A phenylalanine sits on a helix of the thioredoxin-like [2Fe-2S] ferredoxin from Thermosipho, with charged residues nearby. What does an antibody Fv need in order to bind this surface?

Target sequence: MNNLKKINVEICVGTACHLMGSNALVNMVETLSDEVKKHLNFKYSLCFGDCNKGHTPPIVRVNDTTYTSVTPEKLREIIFSCLEEIK

Starting design: VH: QVQLVQSGGGLVQPGGSLRVSCAASGFTLSDKIMDWVRQAPGKGFEWVGRSYGKYAAYTTEYAASVRGRFTISRHTSEDLLYLELNTVKTEDTAVYFCARPNTNRKRGYPSRSGLDIWGQGTMVTVSS VL: DIQMTQSPSSVSASVGDRVIITCRASQGINSELAWYQQKPGRAPRLLIYDASTLQSGVPSRFSGRGSGTEFTLTINSLQPEDFATYYCQQGDNLPLTFGGGTKVEIK

Here is the predicted structure of the unmutated complex.
């Protein structure tokens, strides 16, 4: 057991996000190194409440922040940027 | 005071190599994202590359114009960031800046816009 | 890559004038936009990040607005120290890309 801080990554897999390619986000996370993955709590969510507010899918929540129009490259950059906080 | 102090640079012939250095003071470099950005004389800015911190295994990214020719590296115990310019071309002539992406935060992550600390710049001139 | 188009390329203005600089992105960048001031021979200074958030130590006469593809920097009541070149920069995706700059000159 460790006391590592984790980055909560929630990928919306509701119908609109799935149609806009949320599975590519899941695939990119799977390709991250084990060193990076050990800092992630990865899960799926069906609705954050933002899909119905005119936001552009795919939608991802990282910790308490919601991102829209998320590409695999953008998610990777968000994750790597959040890793600065693991001191 | 948080600052970035640069050194190196100068005149180099096409096809040559040189290294620009960036020293951090007032913060620990090893866990920070750092960027290199250049400005050709009388021109705007071009992002050159990024080095992520230790928890991202110091992963680097490069602009297409320099990929394969430039290398970003660190001396983490000395709070030093390097840019090695190899196989240089005349279009690489520019002032090179190291810069730190904004660390101001909203709810557990850094802002993704803005470079809040800049080095003073290092002139690199590629000429015969 | 995301193109950033900045206008005007230059402005002649007097102390006390209101100056408005526009930046347009070739695709939506949400609010991932920064504004910089650069004086000759100097490194740029961050003025605004996240489109509208004023950097610490920057005078309140600077303000930023916009989201998506259209952004503005406003300088209310131009001061002598504000004559400089201003750049926008998107941070939504790598590579980071910058506008072409707007030189603010004394009239």
């Amino acid at each position: 057991m460790n006391n590592l801080k984790k980055i909560n990554v929630e990928i919306c897999v509701g119908t609109a996000c799935h149609l806009m390619g949320s599975n590519a986000l899941v695939n990119m996370v799977e390709t991250l190194s084990d060193e990076v993955k050990k800092h992630l709590n990865f899960k799926y969510s069906l609705c954050f409440g933002d899909c119905n507010k005119g936001h552009t899918p795919p939608i991802v929540r990282v910790n308490d922040t919601t991102y829209t129009s998320v590409t695999p490259e953008k998610l990777r950059e968000i994750i790597f940027s959040c890793l600065e906080e693991i001191k | 005071q948080v600052q970035l102090v640069q050194s190196g640079g100068g005149l180099v012939q096409p096809g040559g190599s040189l290294r620009v250095s960036c020293a951090a003071s007032g913060f620990t470099l090893s866990d920070k994202i750092m960027d290199w950005v250049r400005q050709a004389p009388g021109k705007g800015f071009e992002w050159v590359g990024r080095s992520y911190g230790k928890y991202a295994a110091y992963t680097t990214e490069y602009a297409a114009s320099v990929r394969g020719r430039f290398t970003i590296s660190r001396h983490t115990s000395e709070d030093l960031l390097y840019l090695e310019l190899n196989t240089v071309k005349t279009e690489d002539t520019a002032v090179y800046f190291c810069a730190r992406p904004n660390t101001n935060r909203k709810r557990g992550y850094p802002s993704r816009s803005g470079l809040d600390i800049w080095g003073q710049g290092t002139m690199v001139t590629v000429s015969s | 890559d995301i193109q950033m188009t900045q206008s005007p390329s230059s402005v002649s203005a007097s102390v006390g004038d209101r100056v408005i600089i526009t930046c347009r992105a070739s695709q939506g960048i949400n609010s991932e936009l920064a504004w910089y001031q650069q004086k000759p021979g100097r490194a740029p200074r961050l003025l605004i990040y996240d489109a509208s958030t004023l950097q610490s130590g920057v005078p309140s006469r600077f303000s930023g607005r916009g989201s998506g593809t259209e952004f503005t920097l406003t300088i209310n009541s131009l001061q002598p120290e504000d004559f400089a070149t201003y750049y926008c920069q998107q941070g939504d995706n790598l590579p980071l890309t910058f506008g072409g700059g707007t030189k603010v000159e004394i009239k």

Every structure here is modeled, so read each effect on binding as a prediction and never as a measurement. Binder residues carry VH or VL, and target residues, such as that phenylalanine, F80, carry no prefix. Numbering is sequential along each chain. Each variant is built on and compared with the reference, the best design so far.

## Variant 1

VH Y52 rests against F80, and VH R105 forms a salt bridge with E85. Is VH Y52->L + VH R105->K worth synthesizing for tighter binding?

Result: No, it is predicted to bind worse. No reliable pose emerges. Lysine keeps the charge, which casts suspicion on the lost ring, but either change could be responsible.

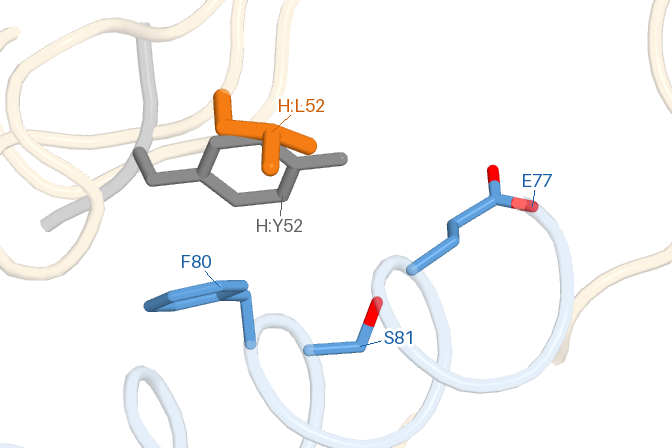
VH Y52->L near E77, F80 and S81, with the old side chain gray, the new one orange and target residues blue. Each close-up shows one of several predicted models, with close polar atoms joined by dashes; the text counts only contacts that most of the models share.

## Variant 2

VH G108 grazes N63 and E85, and VL N30 grazes T68 and K74. Is VH G108->K + VL N30->L expected to increase affinity?

Result: No, little difference is expected. The lysine finds no lasting partner and the leucine only brushes T66, so neither seems to add much.

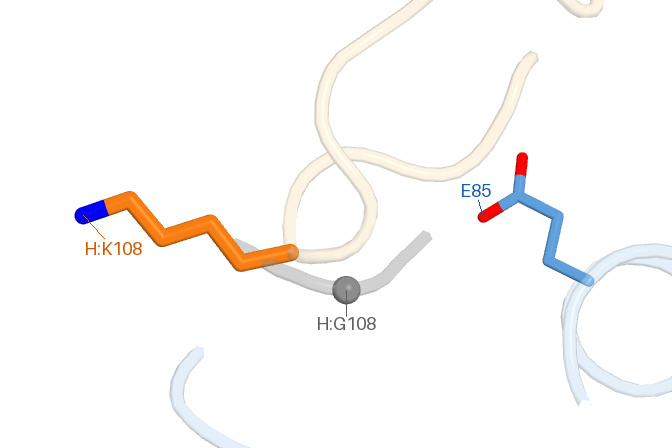
VH G108->K, shown with E85.

## Variant 3

Suppose VH Y52->R + VL N30->P replaces the ring on F80 and the asparagine near T68 and K74. Would the binder be poorer?

Result: Yes, far poorer by prediction, with no dependable placement. Arginine may suit F80 badly, and proline may distort CDR-L1.

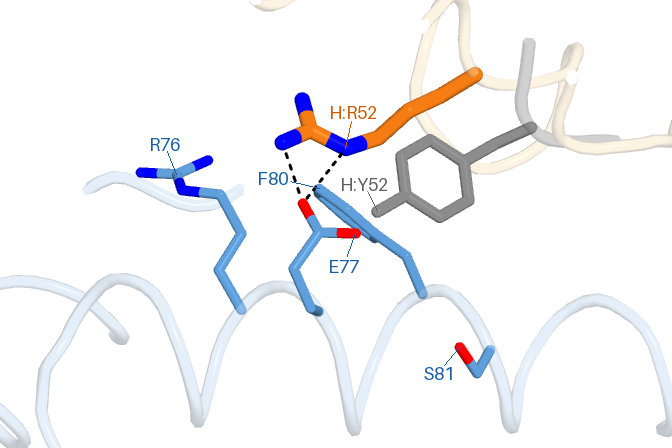
VH Y52->R beside R76, E77, F80 and S81.

## Variant 4

VH T103 just reaches E84. If we want tighter binding, is VH T103->F worth making?

Result: Probably not; predicted binding looks unchanged. The ring settles on S81 and VH R50 gains a salt bridge to E77, but VH Y55 leaves I86, perhaps offsetting the gains.

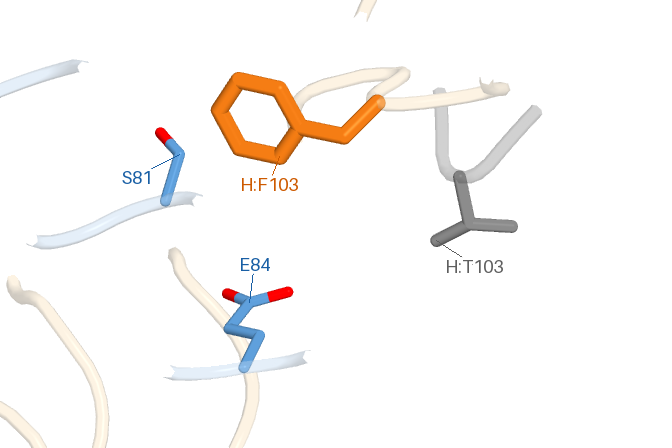
VH T103->F with S81 and E84.

## Variant 5

VH Y52 touches F80, VH Y55 lies against L83, I86 and K87, and VL L94 meets E77 through packing and a backbone hydrogen bond. Should VH Y52->Q + VH Y55->R + VL L94->E raise affinity?

Result: No, a large decrease is expected. The pose is uncertain, but losing two rings and placing an acid near E77 are plausible costs.

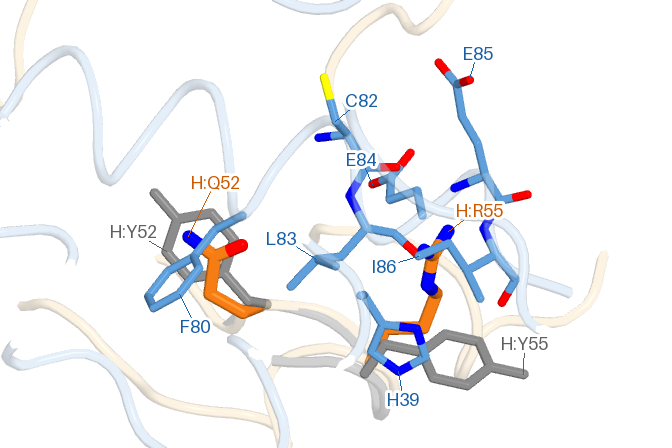
VH Y55->R + VH Y52->Q laid onto the reference pose, near H39, F80, L83 and I86.

## Variant 6

Suppose VH Y55->F removes just the hydroxyl from the ring touching L83, I86 and K87. Would binding suffer?

Result: No, it is computed to be about as good. The ring keeps only I86, while VH R50 pairs with E77. The hydroxyl appears dispensable.

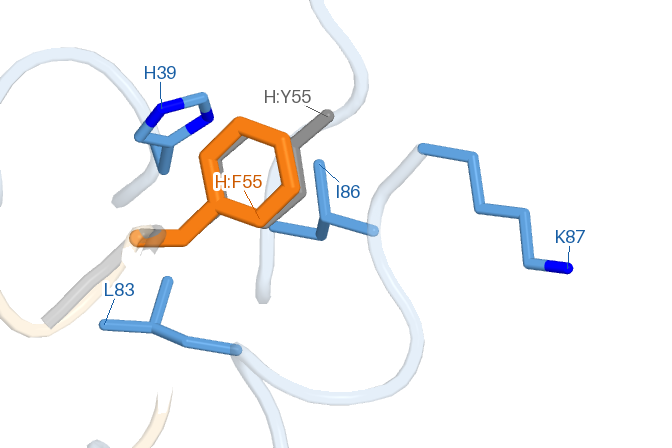
VH Y55->F among H39, L83, I86 and K87.

## Variant 7

VH T103 skims E84, VH P110 skims C82 and E85, and VH R112 touches I78 near the similarly charged K74. Is VH T103->F + VH P110->H + VH R112->F worth synthesizing?

Result: Yes, likely: predicted binding improves, and this becomes the reference. In a shifted pose, VH F103 lies on E77 and S81, while VH H110 fits against Y67 and I78 and hydrogen-bonds to E77. VH F112 has no stable contact, but K74 gains a salt bridge with VL E32. The histidine's polar ring and the relief of charge repulsion may both help.

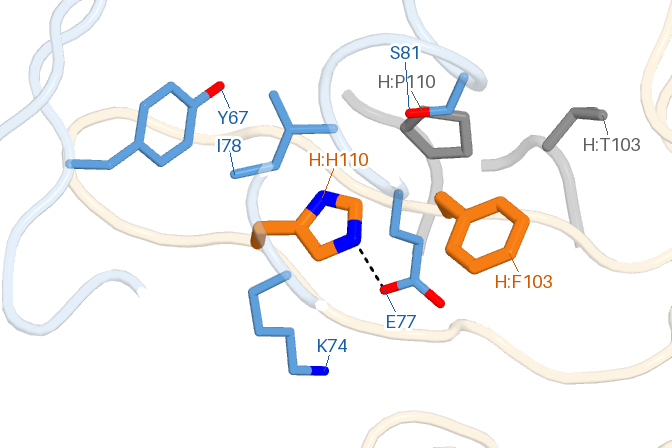
VH P110->H + VH T103->F near Y67, K74, E77, I78 and S81, with the old binder laid onto the new pose.

## Variant 8

VH D31 brushes E84, VH A56 touches F80, and VH H110 engages Y67, E77 and I78. Do we expect higher affinity from VH D31->V + VH A56->S + VH H110->P?

Result: No, we expect much lower affinity, and no clear pose is found. Proline cannot supply histidine's hydrogen bond, though the other changes may also hurt.

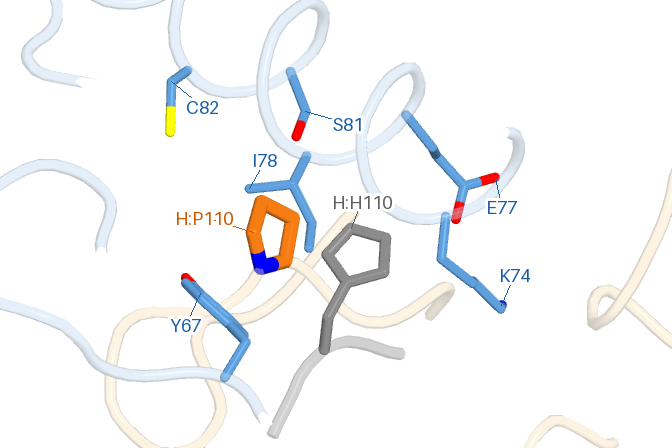
VH H110->P laid onto the reference pose, near Y67, E77, I78 and S81.

## Variant 9

VH R105 contacts S81, C82 and E85, VH K106 has no regular partner, and VH Y109 grazes Y67. Would VH R105->G + VH K106->P + VH Y109->H make a poorer binder?

Result: No, the prediction is about the same. VH H109 lies against T65 and Y67, and VH H110 rearranges its contacts. The lost E85 salt bridge seems either minor or compensated.

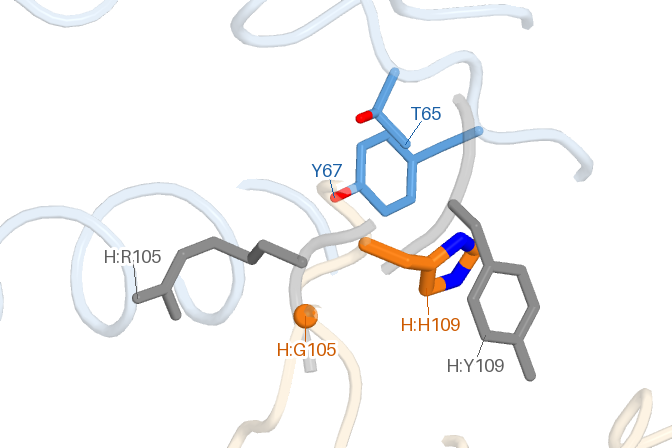
VH R105->G + VH Y109->H with T65 and Y67, the old binder laid onto the new pose.

## Variant 10

VH T59 sits against F80, and VL N93 just reaches E73. Is VH T59->M + VL N93->R worth making?

Result: No, weaker binding is predicted. Methionine still meets F80 and arginine finds no steady partner, so the contacts leave the loss unexplained.

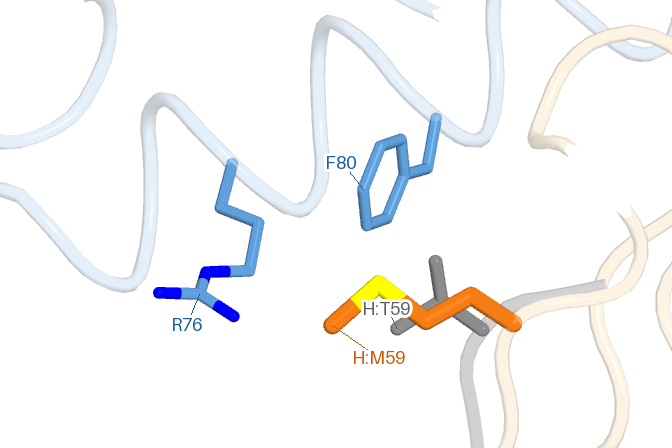
VH T59->M beside R76 and F80.

## Variant 11

VH K32 touches E84, VH Y55 now covers H39, L83 and I86, and VH K106 holds nothing on the target. Is VH K32->R + VH Y55->G + VH K106->G expected to increase affinity?

Result: No, a decrease is expected. VH R32 gains a salt bridge to E84, but VL D92 loses its bridge to K74, and VH G55 only skims V36 and L83. Lost hydrophobic packing is a likely cost.

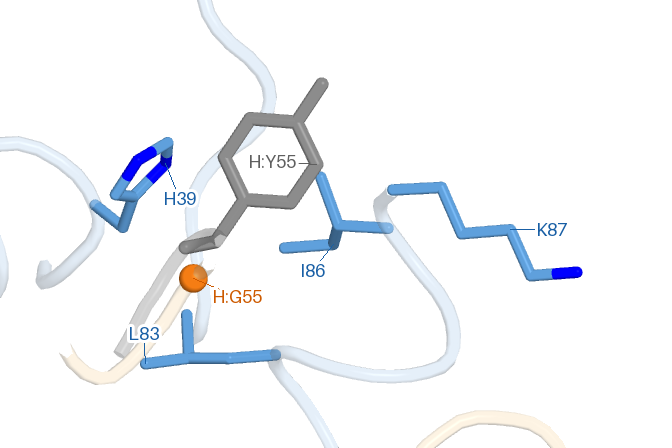
VH Y55->G with H39, L83, I86 and K87.

## Variant 12

VH Y52 meets F80, VH A57 brushes S33, E35 and V36, and VH R105 engages S81, C82 and E85. Suppose we introduce VH Y52->R + VH A57->I + VH R105->F. Would binding weaken?

Result: Yes, greatly, according to the prediction, and the pose is unresolved. Once again a loss accompanies replacement of VH Y52, suggesting that F80 favors an aromatic neighbor.

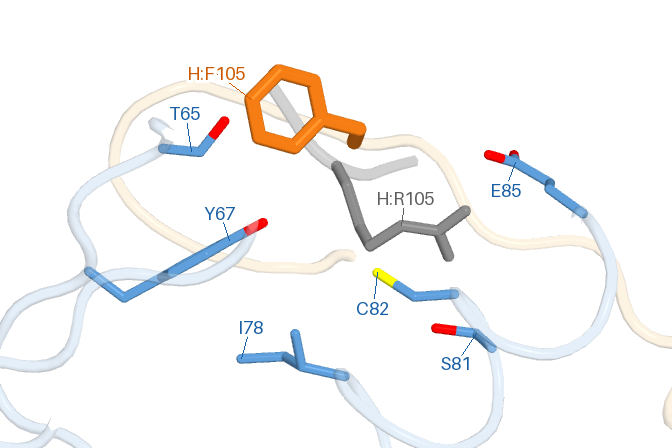
VH R105->F laid onto the reference pose, near Y67, S81, C82 and E85.

## Variant 13

VH A56 rests on F80, and VH G108 skims T65, T66 and Y67. Does VH A56->S + VH G108->P merit synthesis?

Result: No, it is predicted to bind worse. Serine still touches F80, proline brushes only T66, and VH K32 comes close to the like charge of K87. A hydroxyl may suit the nonpolar ring poorly, or proline may constrain CDR-H3.

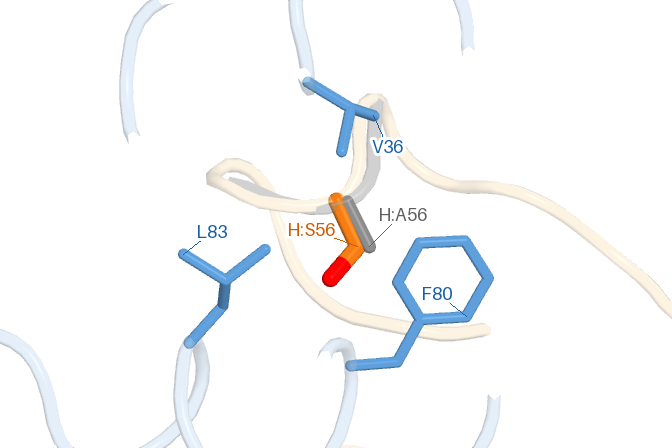
VH A56->S near V36, F80 and L83.

## Variant 14

VH Y55 contacts H39, L83 and I86, while VH R105 contacts S81, C82 and E85. Should VH Y55->R + VH R105->S increase affinity?

Result: No, it is expected to stay about level. Serine scarcely reaches E85. The new arginine lies along L83, I86 and K87 and hydrogen-bonds to the backbone of the last two, so its long side chain may stand in for the ring.

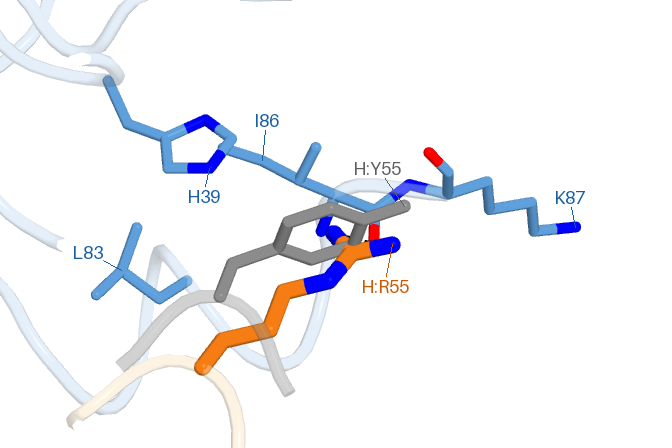
VH Y55->R with H39, L83, I86 and K87.

## Variant 15

VH D31 grazes E84, VH Y55 covers H39, L83 and I86, and VH H110 holds Y67, E77 and I78. With VH D31->E + VH Y55->F + VH H110->P, would we have a poorer binder?

Result: Yes, a poorer one is predicted, without a trustworthy pose. The first two changes are conservative, making the lost histidine the leading suspect.

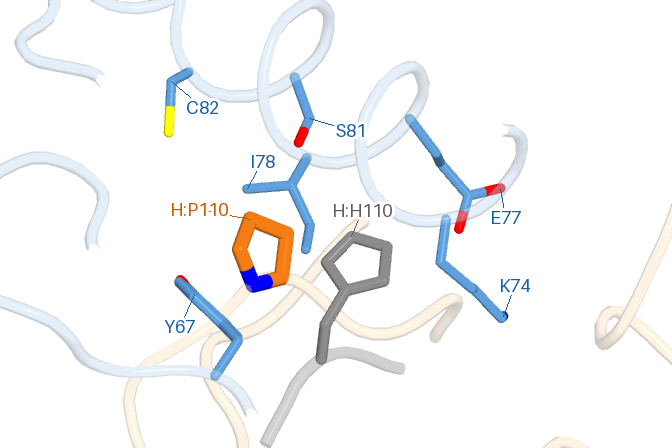
VH H110->P laid onto the reference pose, with Y67, E77, I78 and C82.

## Variant 16

VH F103 touches E77 and S81, VH H110 touches Y67, E77 and I78, and VH F112 has no lasting contact. Is VH F103->S + VH H110->P + VH F112->R worth synthesizing?

Result: No, modeled binding is worse. The pose shifts, proline sits on S81 and C82, and neither serine nor arginine holds the target. VL E32 also loses K74. Undoing much of the interface from variant 7 probably explains the decline.

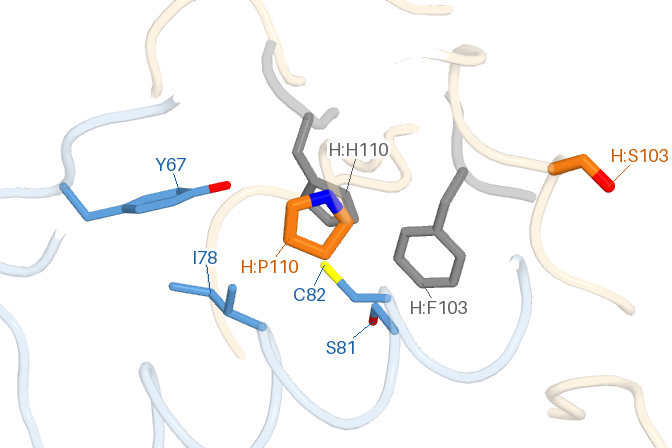
VH H110->P + VH F103->S near Y67, I78, S81 and C82, with the old binder laid onto the new pose.

## Variant 17

VH D31 lightly touches E84, and VL T53 has no consistent target contact. Is VH D31->P + VL T53->S expected to raise affinity?

Result: Yes, an increase is expected, and both changes join the reference. The contacts stay the same and do not explain it. Removing a negative charge near E84 or stiffening CDR-H1 might contribute.

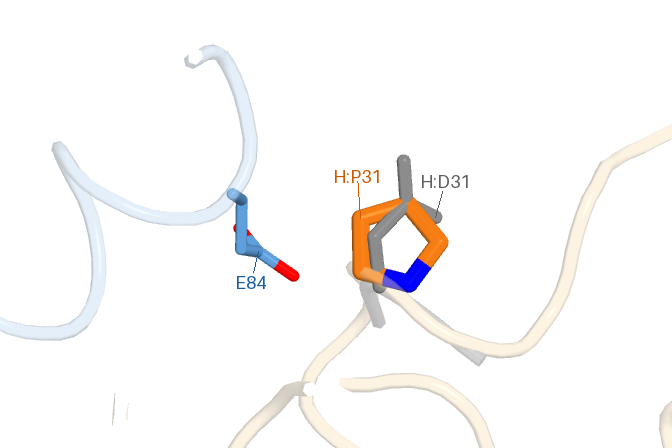
VH D31->P beside E84.

## Variant 18

VL D92 holds K74 through a salt bridge and a backbone hydrogen bond. Suppose VL D92->G were present. Would the binder be poorer?

Result: No, a better one is predicted, and it becomes the reference. The salt bridge goes, but the backbone bond stays. VH Y52 gains R76 and E77, while VH Y55 leaves H39 and L83. Glycine may let the Fv settle more favorably on the helix.

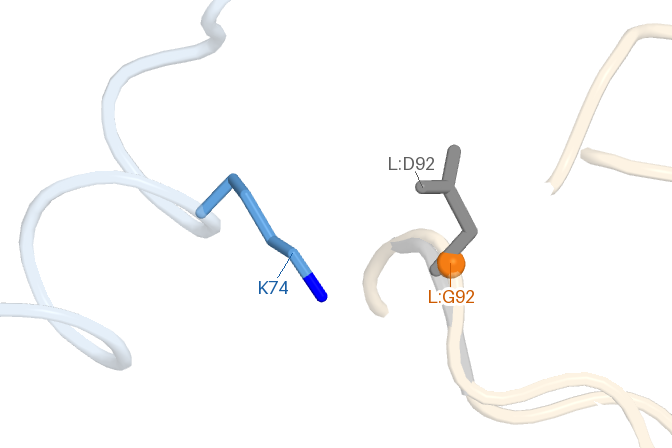
VL D92->G beside K74, with the old binder laid onto the new pose.

## What does this target want?

The best design is variant 18, carrying VH D31->P + VH T103->F + VH P110->H + VH R112->F + VL T53->S + VL D92->G. It is predicted to bind far better than the start, with moderate confidence in its interface.

Final design: VH: QVQLVQSGGGLVQPGGSLRVSCAASGFTLSPKIMDWVRQAPGKGFEWVGRSYGKYAAYTTEYAASVRGRFTISRHTSEDLLYLELNTVKTEDTAVYFCARPNFNRKRGYHSFSGLDIWGQGTMVTVSS VL: DIQMTQSPSSVSASVGDRVIITCRASQGINSELAWYQQKPGRAPRLLIYDASSLQSGVPSRFSGRGSGTEFTLTINSLQPEDFATYYCQQGGNLPLTFGGGTKVEIK

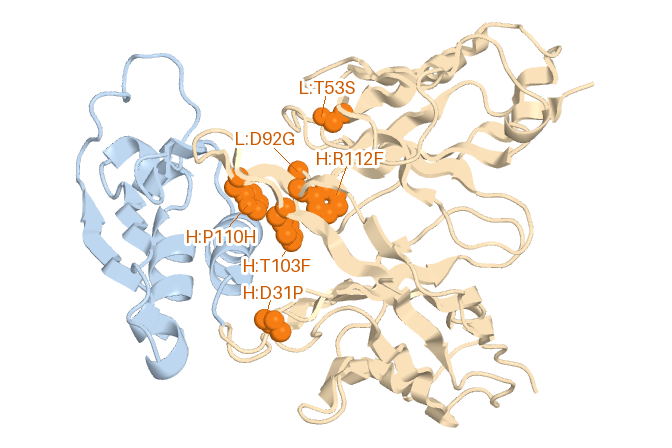
The final complex, with the target pale blue, the binder pale orange and side chains that differ from the start as orange spheres.

The predictions favor surrounding F80 with an aromatic VH Y52 and compact VH A56 and VH T59. They also favor a hydrogen-bonding ring, VH H110, among Y67, E77, I78 and S81, accompanied by VH F103, which brings no gain alone. Every variant that replaces VH Y52, VH A56, VH T59 or VH H110 fares worse, so such changes look best avoided, although none is tested in isolation.

Around this core, VH R50 pairs with E77, VH E61 with R76, and VL E32 with K74. Yet a salt bridge is no guarantee of benefit: glycine is favored over aspartate at VL 92, and VH R105 appears replaceable. At VH 55, the predictions favor a side chain large enough to reach I86, whether tyrosine, phenylalanine or arginine. More tentatively, they argue against glycine there and against a positive charge at VH 112, near K74.